Side-chain swaps in a nanobody against a GIY-YIG domain protein

The target, a GIY-YIG domain-containing protein from Bacillota: MRYEEKIKIAKESGITIPEGILNKNIVGIYEFFKIKGNEEFCFYIGKSTDIVYRLLGSSSGHIYMYINNNFSKTVPLKIKEYRDDGYDIKVKIIEVDYSDNSFSKAAHRLALVELQEIVKYQEMGQCQFQVPEGVGTNEEKFWTENYKKE

The starting nanobody: QLQLQESGPGLVKPSETLSLTCTVSGGSVSSPYYSSGWIRQPPGKGLEWIGHIYSFGSTRYNPSLENRVTISVDTSKNQFSLKLSSVTAADTAVYYCARRSLRYDDGEPSLYRGQGTLVTVSS

The two are predicted to dock like this:
């Protein structure tokens, strides 16, 4: 199935995808929102060096898995749950400049923009369930016992 | 609201350097959600992209101009600038500063542009 056909099926399934994403490879951030009326609520943010593949790729693309009735991963399952509950879905994309003379600088720039977006939406009470990569249940237990506010 | 204002000389001699400044108001030149750049329109021709600079300092230039172009940022004045060296009559154009939103969000403008300033290259 071609990407253009996947985008068409996604739109017919209540998922809005920005125009022009197939014109070039996009390195950056993708953001999922559930929509009711004029209100947008962010529920997931991720980063990728190939945004189109991460959304629409045949093996693990978040949107492709949803339109192919595969809900074995968190993001496709969340899309299904919100669609079943009457929400439309919107995807927003933030391009990040990945050009540098240092791979480490480029990679950290991408990670920094992702974190800035996650924190921004968490301060708004959105995107509540995301933790940095490598943070596990031991760290959550420690925080719960020593730092959690009620 | 984001606003852009060009400033600089309207007349430049051949072989000299064209230098323009853009003052940003209603937003930060340091915002990671925009790139800052320059476009021009020579008389009777279409728009030509000159280049842009990202908040982290990375630049991209039109390949036809890249050996003569420098775009830089002055965060203390909330400005960005264009320098185009070794100008000829072919560089006569209306020059616009611009900011491109790096957000892909349907229905919203992705490009903000100043009013433009005519720069004439003449002896």

Numbering is sequential along each chain, with no antibody scheme. The nanobody's CDR3 loop pairs with the target strand from Lys92 to Glu95. CDR1 meets target Ile94 and the helix bearing Glu117, while CDR2 reaches target Asp97, Ser99, Arg109 and Leu112.

All structures and binding changes here are computed, not measured. Each design swaps binder residues in the parent sequence, the best so far, and is compared with it.

1. How does swapping arginine 103 to proline in CDR3 alter the interaction? Result: The predicted interaction is greatly diminished. Arg103 forms a salt bridge with target Glu31, whereas the variant has no reliable pose. Proline removes the charge and may distort the neighbouring backbone pairing.

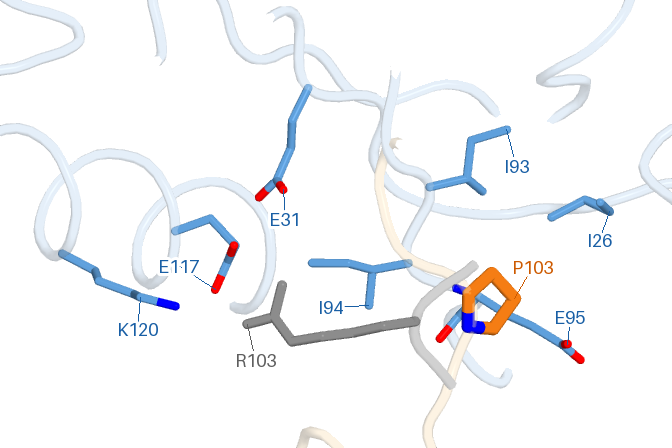
Arginine 103 to proline, overlaid on the parent pose near target Glu31 and Lys120, with the old side chain gray, the new orange and target residues blue. Dashes in these pictures mark polar contacts in a single prediction; the discussion ignores those that don't recur across predictions.

2. Is tyrosine 104 to histidine, with aspartate 106 to arginine, a downgrade? Result: Yes, a predicted downgrade. In CDR3, Tyr104 rests against target Pro18, Ile26 and Ile93 and hydrogen-bonds to Glu95, while binder Asp106 only grazes target Thr16 and Pro18. The variant cannot be placed confidently, and either swap could be responsible.

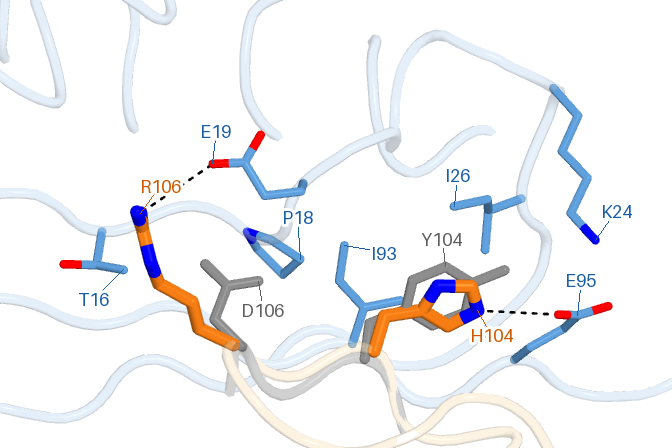
Tyrosine 104 to histidine and aspartate 106 to arginine, near target Pro18, Ile26 and Glu95.

3. What happens to affinity with tyrosine 33 to methionine and tyrosine 104 to lysine? Result: Predicted affinity falls sharply. Tyr33, in CDR1, lies against target Ile94 and hydrogen-bonds to Glu117. No dependable pose emerges, perhaps because aromatic packing is lost, though the swaps cannot be judged separately.

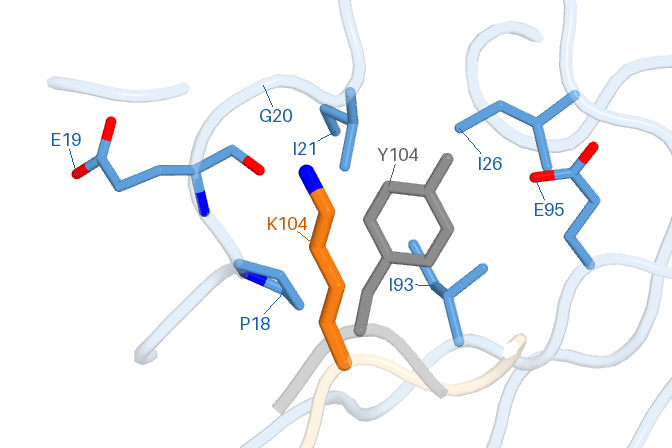
Tyrosine 104 to lysine, overlaid on the parent pose near target Pro18, Ile26 and Ile93.

4. Does arginine 103 to aspartate, with aspartate 105 to asparagine, give a better, worse or equivalent binder? Result: A far worse predicted binder. The parent's Arg103 and Asp105 form salt bridges with target Glu31 and Lys92, respectively. Reversing one charge and removing the other plausibly spoils both pairings, but the new pose is uncertain.

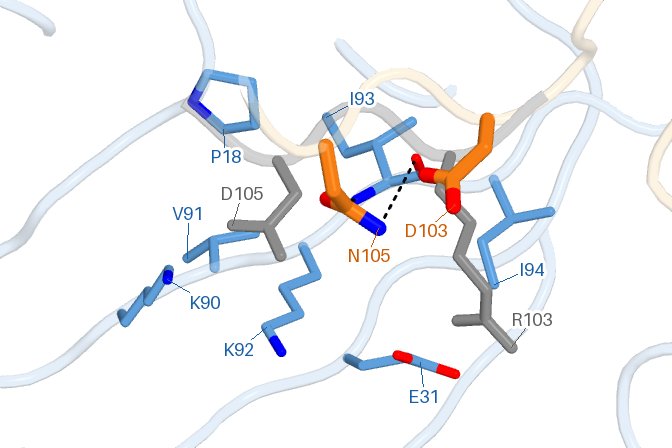
Arginine 103 to aspartate and aspartate 105 to asparagine, near target Glu31 and Lys92.

5. How does arginine 103 to tyrosine alter the interaction? Result: The predicted interaction is greatly enhanced. Arg103 pairs with target Glu31 but sits near the like charge of Lys120. Tyrosine hydrogen-bonds to Glu31 and packs against target Lys92 and Ile94, so it probably adds surface while relieving repulsion. Binder Tyr104 also gains contacts with target Ile21 and Lys24, and binder Asp106 a backbone hydrogen bond with target Glu19. This becomes the parent sequence.

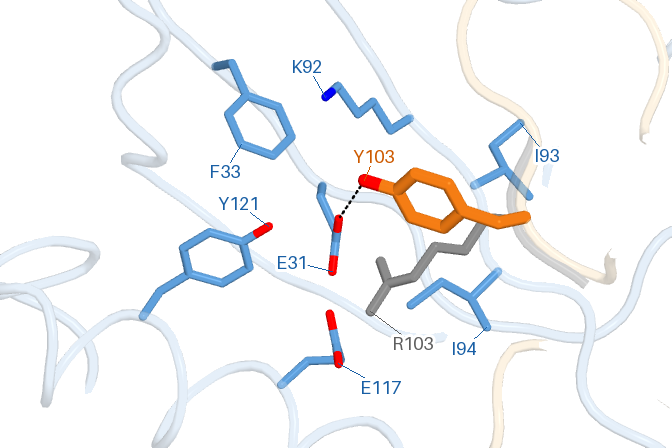
Arginine 103 to tyrosine, near target Glu31, Lys92 and Ile94.

6. Should tyrosine 33 to leucine be considered a downgrade? Result: Yes, a large predicted downgrade. Tyr33 now hydrogen-bonds to target Glu117 and Lys120 while covering Ile94. The leucine variant finds no convincing pose, suggesting that a shorter, purely nonpolar side chain cannot serve this mixed surface.

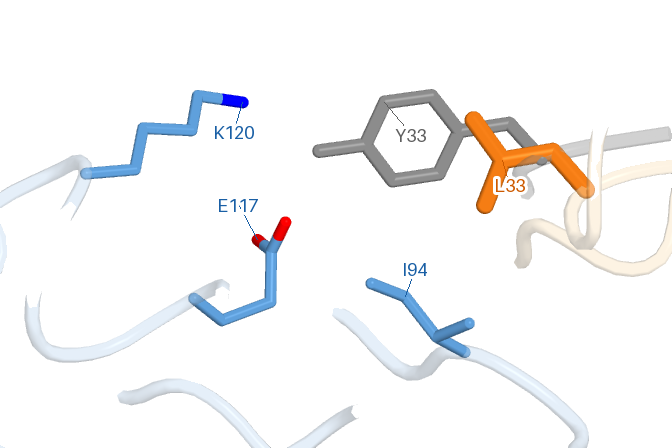
Tyrosine 33 to leucine, near target Ile94, Glu117 and Lys120.

7. How does affinity respond to tyrosine 103 to lysine? Result: Predicted affinity falls steeply. Lysine could in principle pair with target Glu31, yet no reliable pose results. The ring's packing against target Lys92 and Ile94 seems more valuable than a complementary charge.

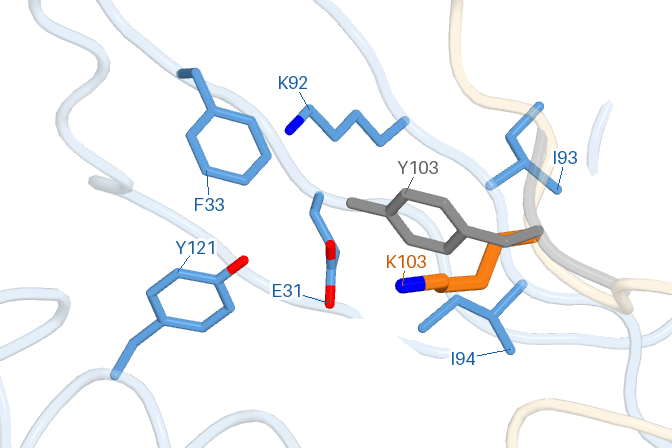
Tyrosine 103 to lysine, near target Glu31, Lys92 and Ile94.

8. Is the binder better, worse or equivalent with aspartate 105 to tryptophan? Result: Far worse, by prediction. Asp105 forms salt bridges with target Lys90 and Lys92. Tryptophan still leans on Lys92 and makes a backbone hydrogen bond to Lys90, and binder Glu108 gains a salt bridge with target Lys24. These apparently cannot replace an acid between the lysines.

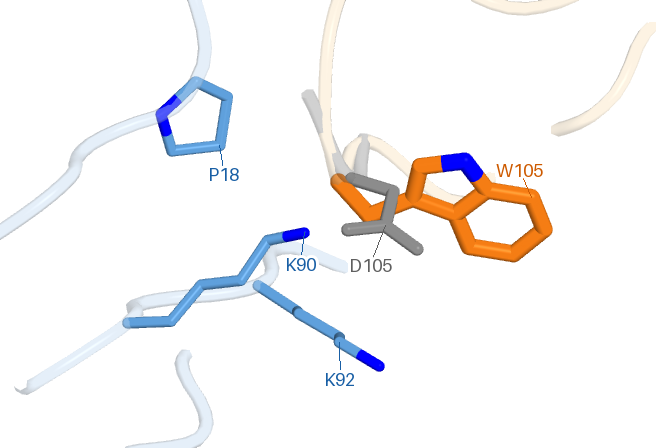
Aspartate 105 to tryptophan, near target Lys90 and Lys92.

9. What does phenylalanine 56 to leucine, in CDR2, do to the interaction? Result: The modelled interaction is enhanced. Phenylalanine lies against target Arg109, Leu112 and Val113, and leucine keeps only Arg109 and Leu112. The smaller side chain may fit the helix more comfortably, but the contacts do not explain the gain. This swap joins the parent sequence.

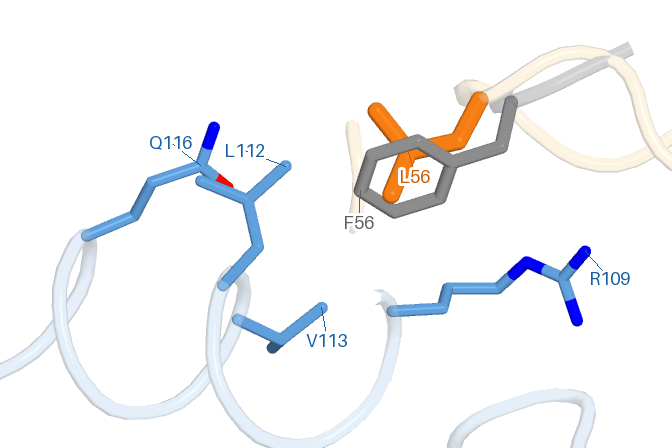
Phenylalanine 56 to leucine, near target Arg109, Leu112 and Val113.

10. Is tyrosine 103 to tryptophan a downgrade from the parent sequence? Result: Yes, a computed downgrade. Tryptophan keeps the packing against target Lys92 and Ile94, but touches Glu31 without hydrogen-bonding to it. Tyrosine's hydroxyl therefore appears to add something beyond the ring.

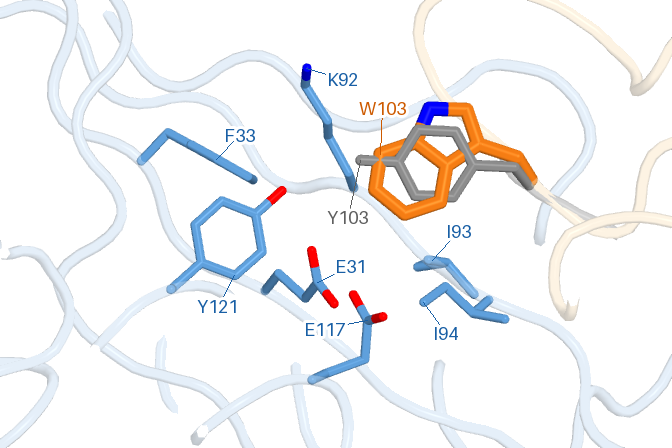
Tyrosine 103 to tryptophan, near target Glu31, Lys92 and Ile94.

11. What change in affinity follows tyrosine 104 to asparagine? Result: Predicted affinity drops greatly. Tyr104 nestles among target Pro18, Ile26 and Ile93 and hydrogen-bonds to Lys24 and Glu95. Asparagine is probably too short and polar to do both jobs, and the variant's placement is unresolved.

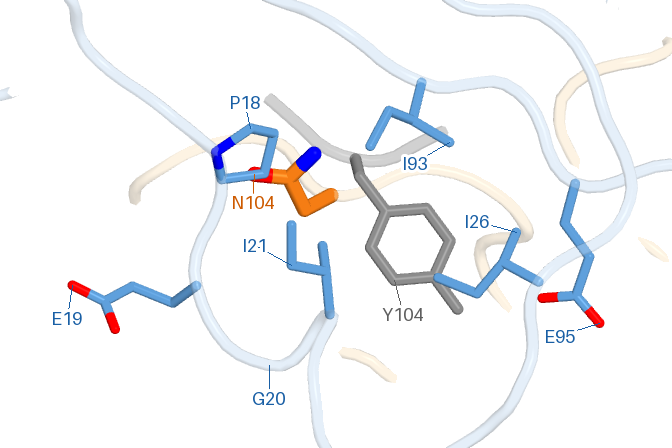
Tyrosine 104 to asparagine, overlaid on the parent pose near target Pro18, Ile26 and Glu95.

12. Do leucine 102 to histidine and glycine 107 to asparagine, both in CDR3, make a better, worse or equivalent binder? Result: A worse predicted binder. His102 keeps leucine's packing and backbone bond with target Glu95, and Asn107, like glycine, only brushes target Glu19. Binder Glu108 gains contact with target Gly20, but binder Arg100 loses its salt bridge to Glu95. That loss may matter, though neither swap can be singled out.

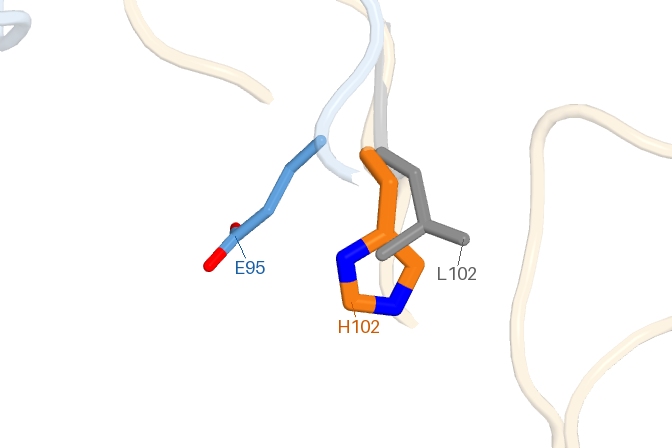
Leucine 102 to histidine, beside target Glu95.

13. How does glutamate 108 to phenylalanine, in CDR3, alter the interaction? Result: The predicted interaction is much diminished. Glu108 rests against target Glu19, and the variant has no trustworthy pose. A bulky nonpolar ring may suit this polar loop poorly, although that contact hardly explains so large a loss.

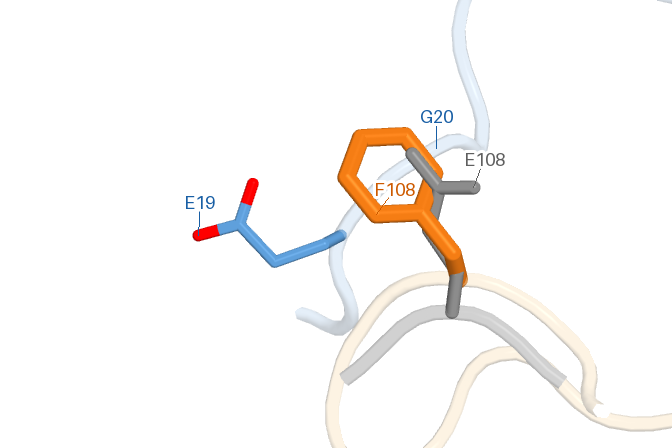
Glutamate 108 to phenylalanine, overlaid on the parent pose near target Glu19 and Gly20.

14. Does aspartate 106 to threonine count as a downgrade? Result: No, it is predicted to be essentially a lateral move. The backbone bond with target Glu19 persists, and the salt bridge with Lys90 becomes a hydrogen bond. Charge seems dispensable here. The parent sequence keeps Asp106.

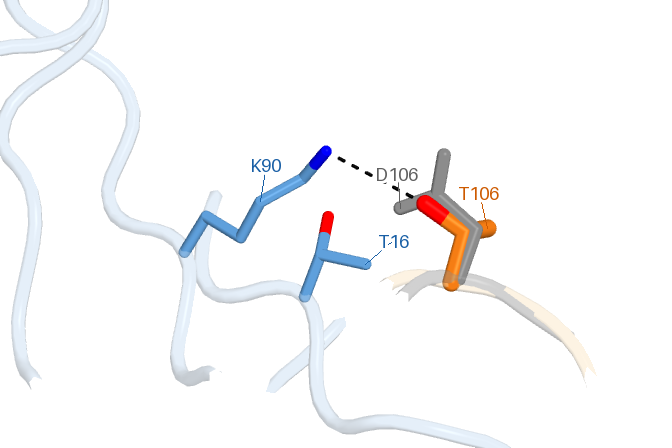
Aspartate 106 to threonine, near target Thr16 and Lys90.

15. What happens to affinity with glycine 107 to leucine? Result: Predicted affinity falls sharply. Gly107 scarcely meets target Glu19, so lost contacts do not explain why the variant lacks a reliable pose. Glycine may allow a CDR3 turn that larger residues strain.

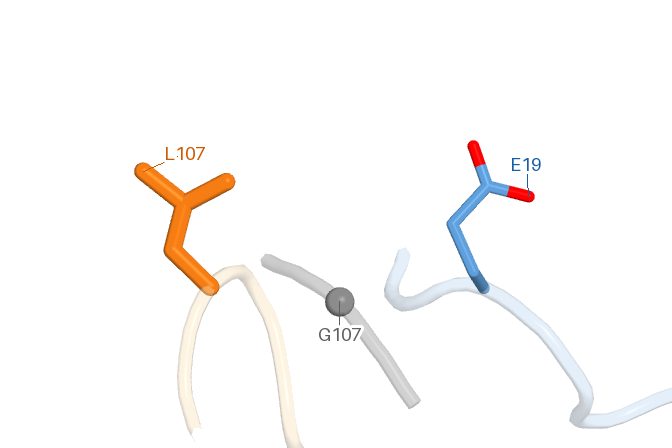
Glycine 107 to leucine, overlaid on the parent pose near target Glu19.

16. Is the binder better, worse or equivalent with proline 32 to isoleucine and aspartate 106 to serine? Result: Better, by prediction. In CDR1, Pro32 makes no lasting contact, whereas isoleucine lightly touches target Ile94, Val113, Gln116 and Glu117. Binder Ser106 keeps the backbone bond with target Glu19 and trades the Lys90 salt bridge for a hydrogen bond. Neither swap is tested alone, and both join the parent sequence.

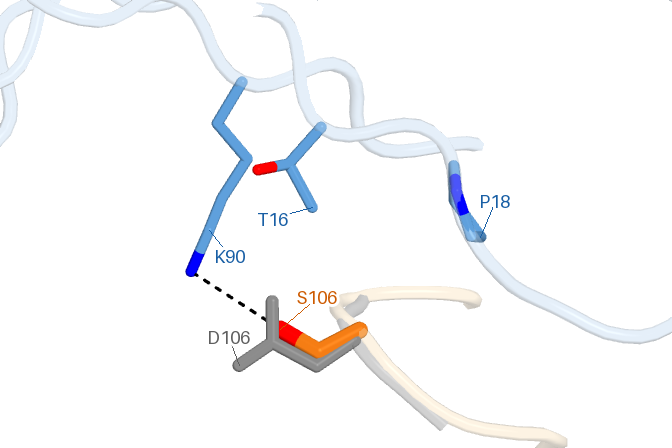
Aspartate 106 to serine, near target Thr16, Pro18 and Lys90.

17. How do tyrosine 104 to lysine and glutamate 108 to threonine alter the interaction? Result: The modelled interaction is greatly diminished. Tyr104 packs against target Pro18, Ile21, Ile26 and Ile93, and binder Glu108 against target Gly20. Neither replacement holds a contact, the pose shifts, and binder Ser106 loses its bond to target Lys90. Losing the ring plausibly hurts, as in design 11, but both swaps may contribute.

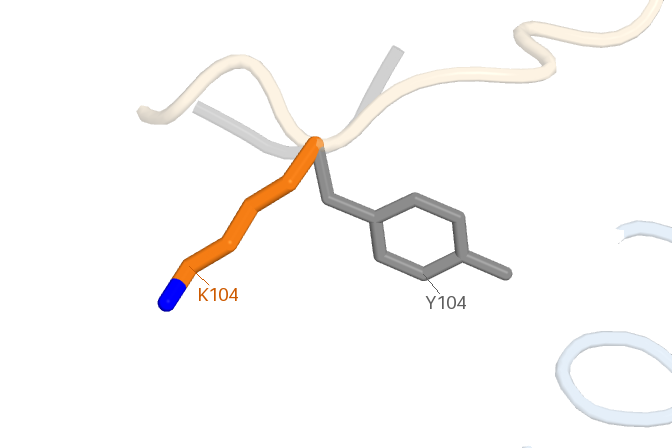
Tyrosine 104 to lysine, with the parent binder overlaid on the new pose.

18. Is arginine 60 to leucine, with glycine 107 to histidine, a downgrade? Result: Yes, a predicted downgrade. In CDR2, Arg60 forms a salt bridge with target Asp97 and a hydrogen bond to Ser99, and nonpolar leucine makes neither. Binder His107 only skims target Glu19, as glycine does, while binder Tyr103 loses its bond to target Glu31. The cost could lie in lost polar contacts, loop strain or both.

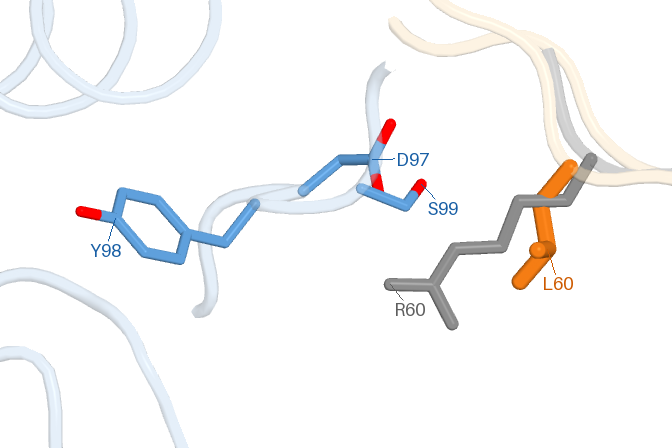
Arginine 60 to leucine, near target Asp97, Tyr98 and Ser99.

The best overall is design 16, predicted to bind far better than the start. It carries proline 32 to isoleucine, phenylalanine 56 to leucine, arginine 103 to tyrosine and aspartate 106 to serine.

Its sequence: QLQLQESGPGLVKPSETLSLTCTVSGGSVSSIYYSSGWIRQPPGKGLEWIGHIYSLGSTRYNPSLENRVTISVDTSKNQFSLKLSSVTAADTAVYYCARRSLYYDSGEPSLYRGQGTLVTVSS

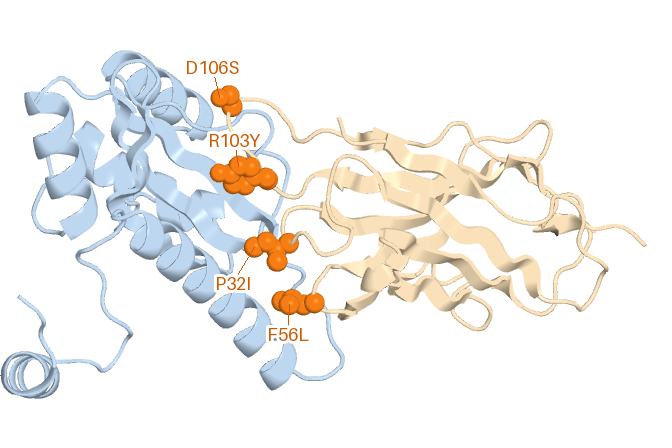
The whole final complex, with the target pale blue, the binder pale orange and side chains that differ from the start as orange spheres.

Against this target, the predictions favor a CDR3 whose backbone pairs with target Ile93 and Glu95, and tyrosines at binder positions 33, 103 and 104, each combining ring packing with hydrogen bonding to charged neighbours. They favor an acid at 105 for target Lys90 and Lys92, and leucine over phenylalanine at 56 against the helix. Binder position 106 accepts small polar residues, and 32 accommodates isoleucine. Binder Arg60 and Arg100, facing target Asp97 and Glu95, look worth keeping, as does binder Gly107. The predictions disfavor replacing any of those tyrosines, putting charge or proline at 103, and placing bulky nonpolar side chains at 105, 107 or 108.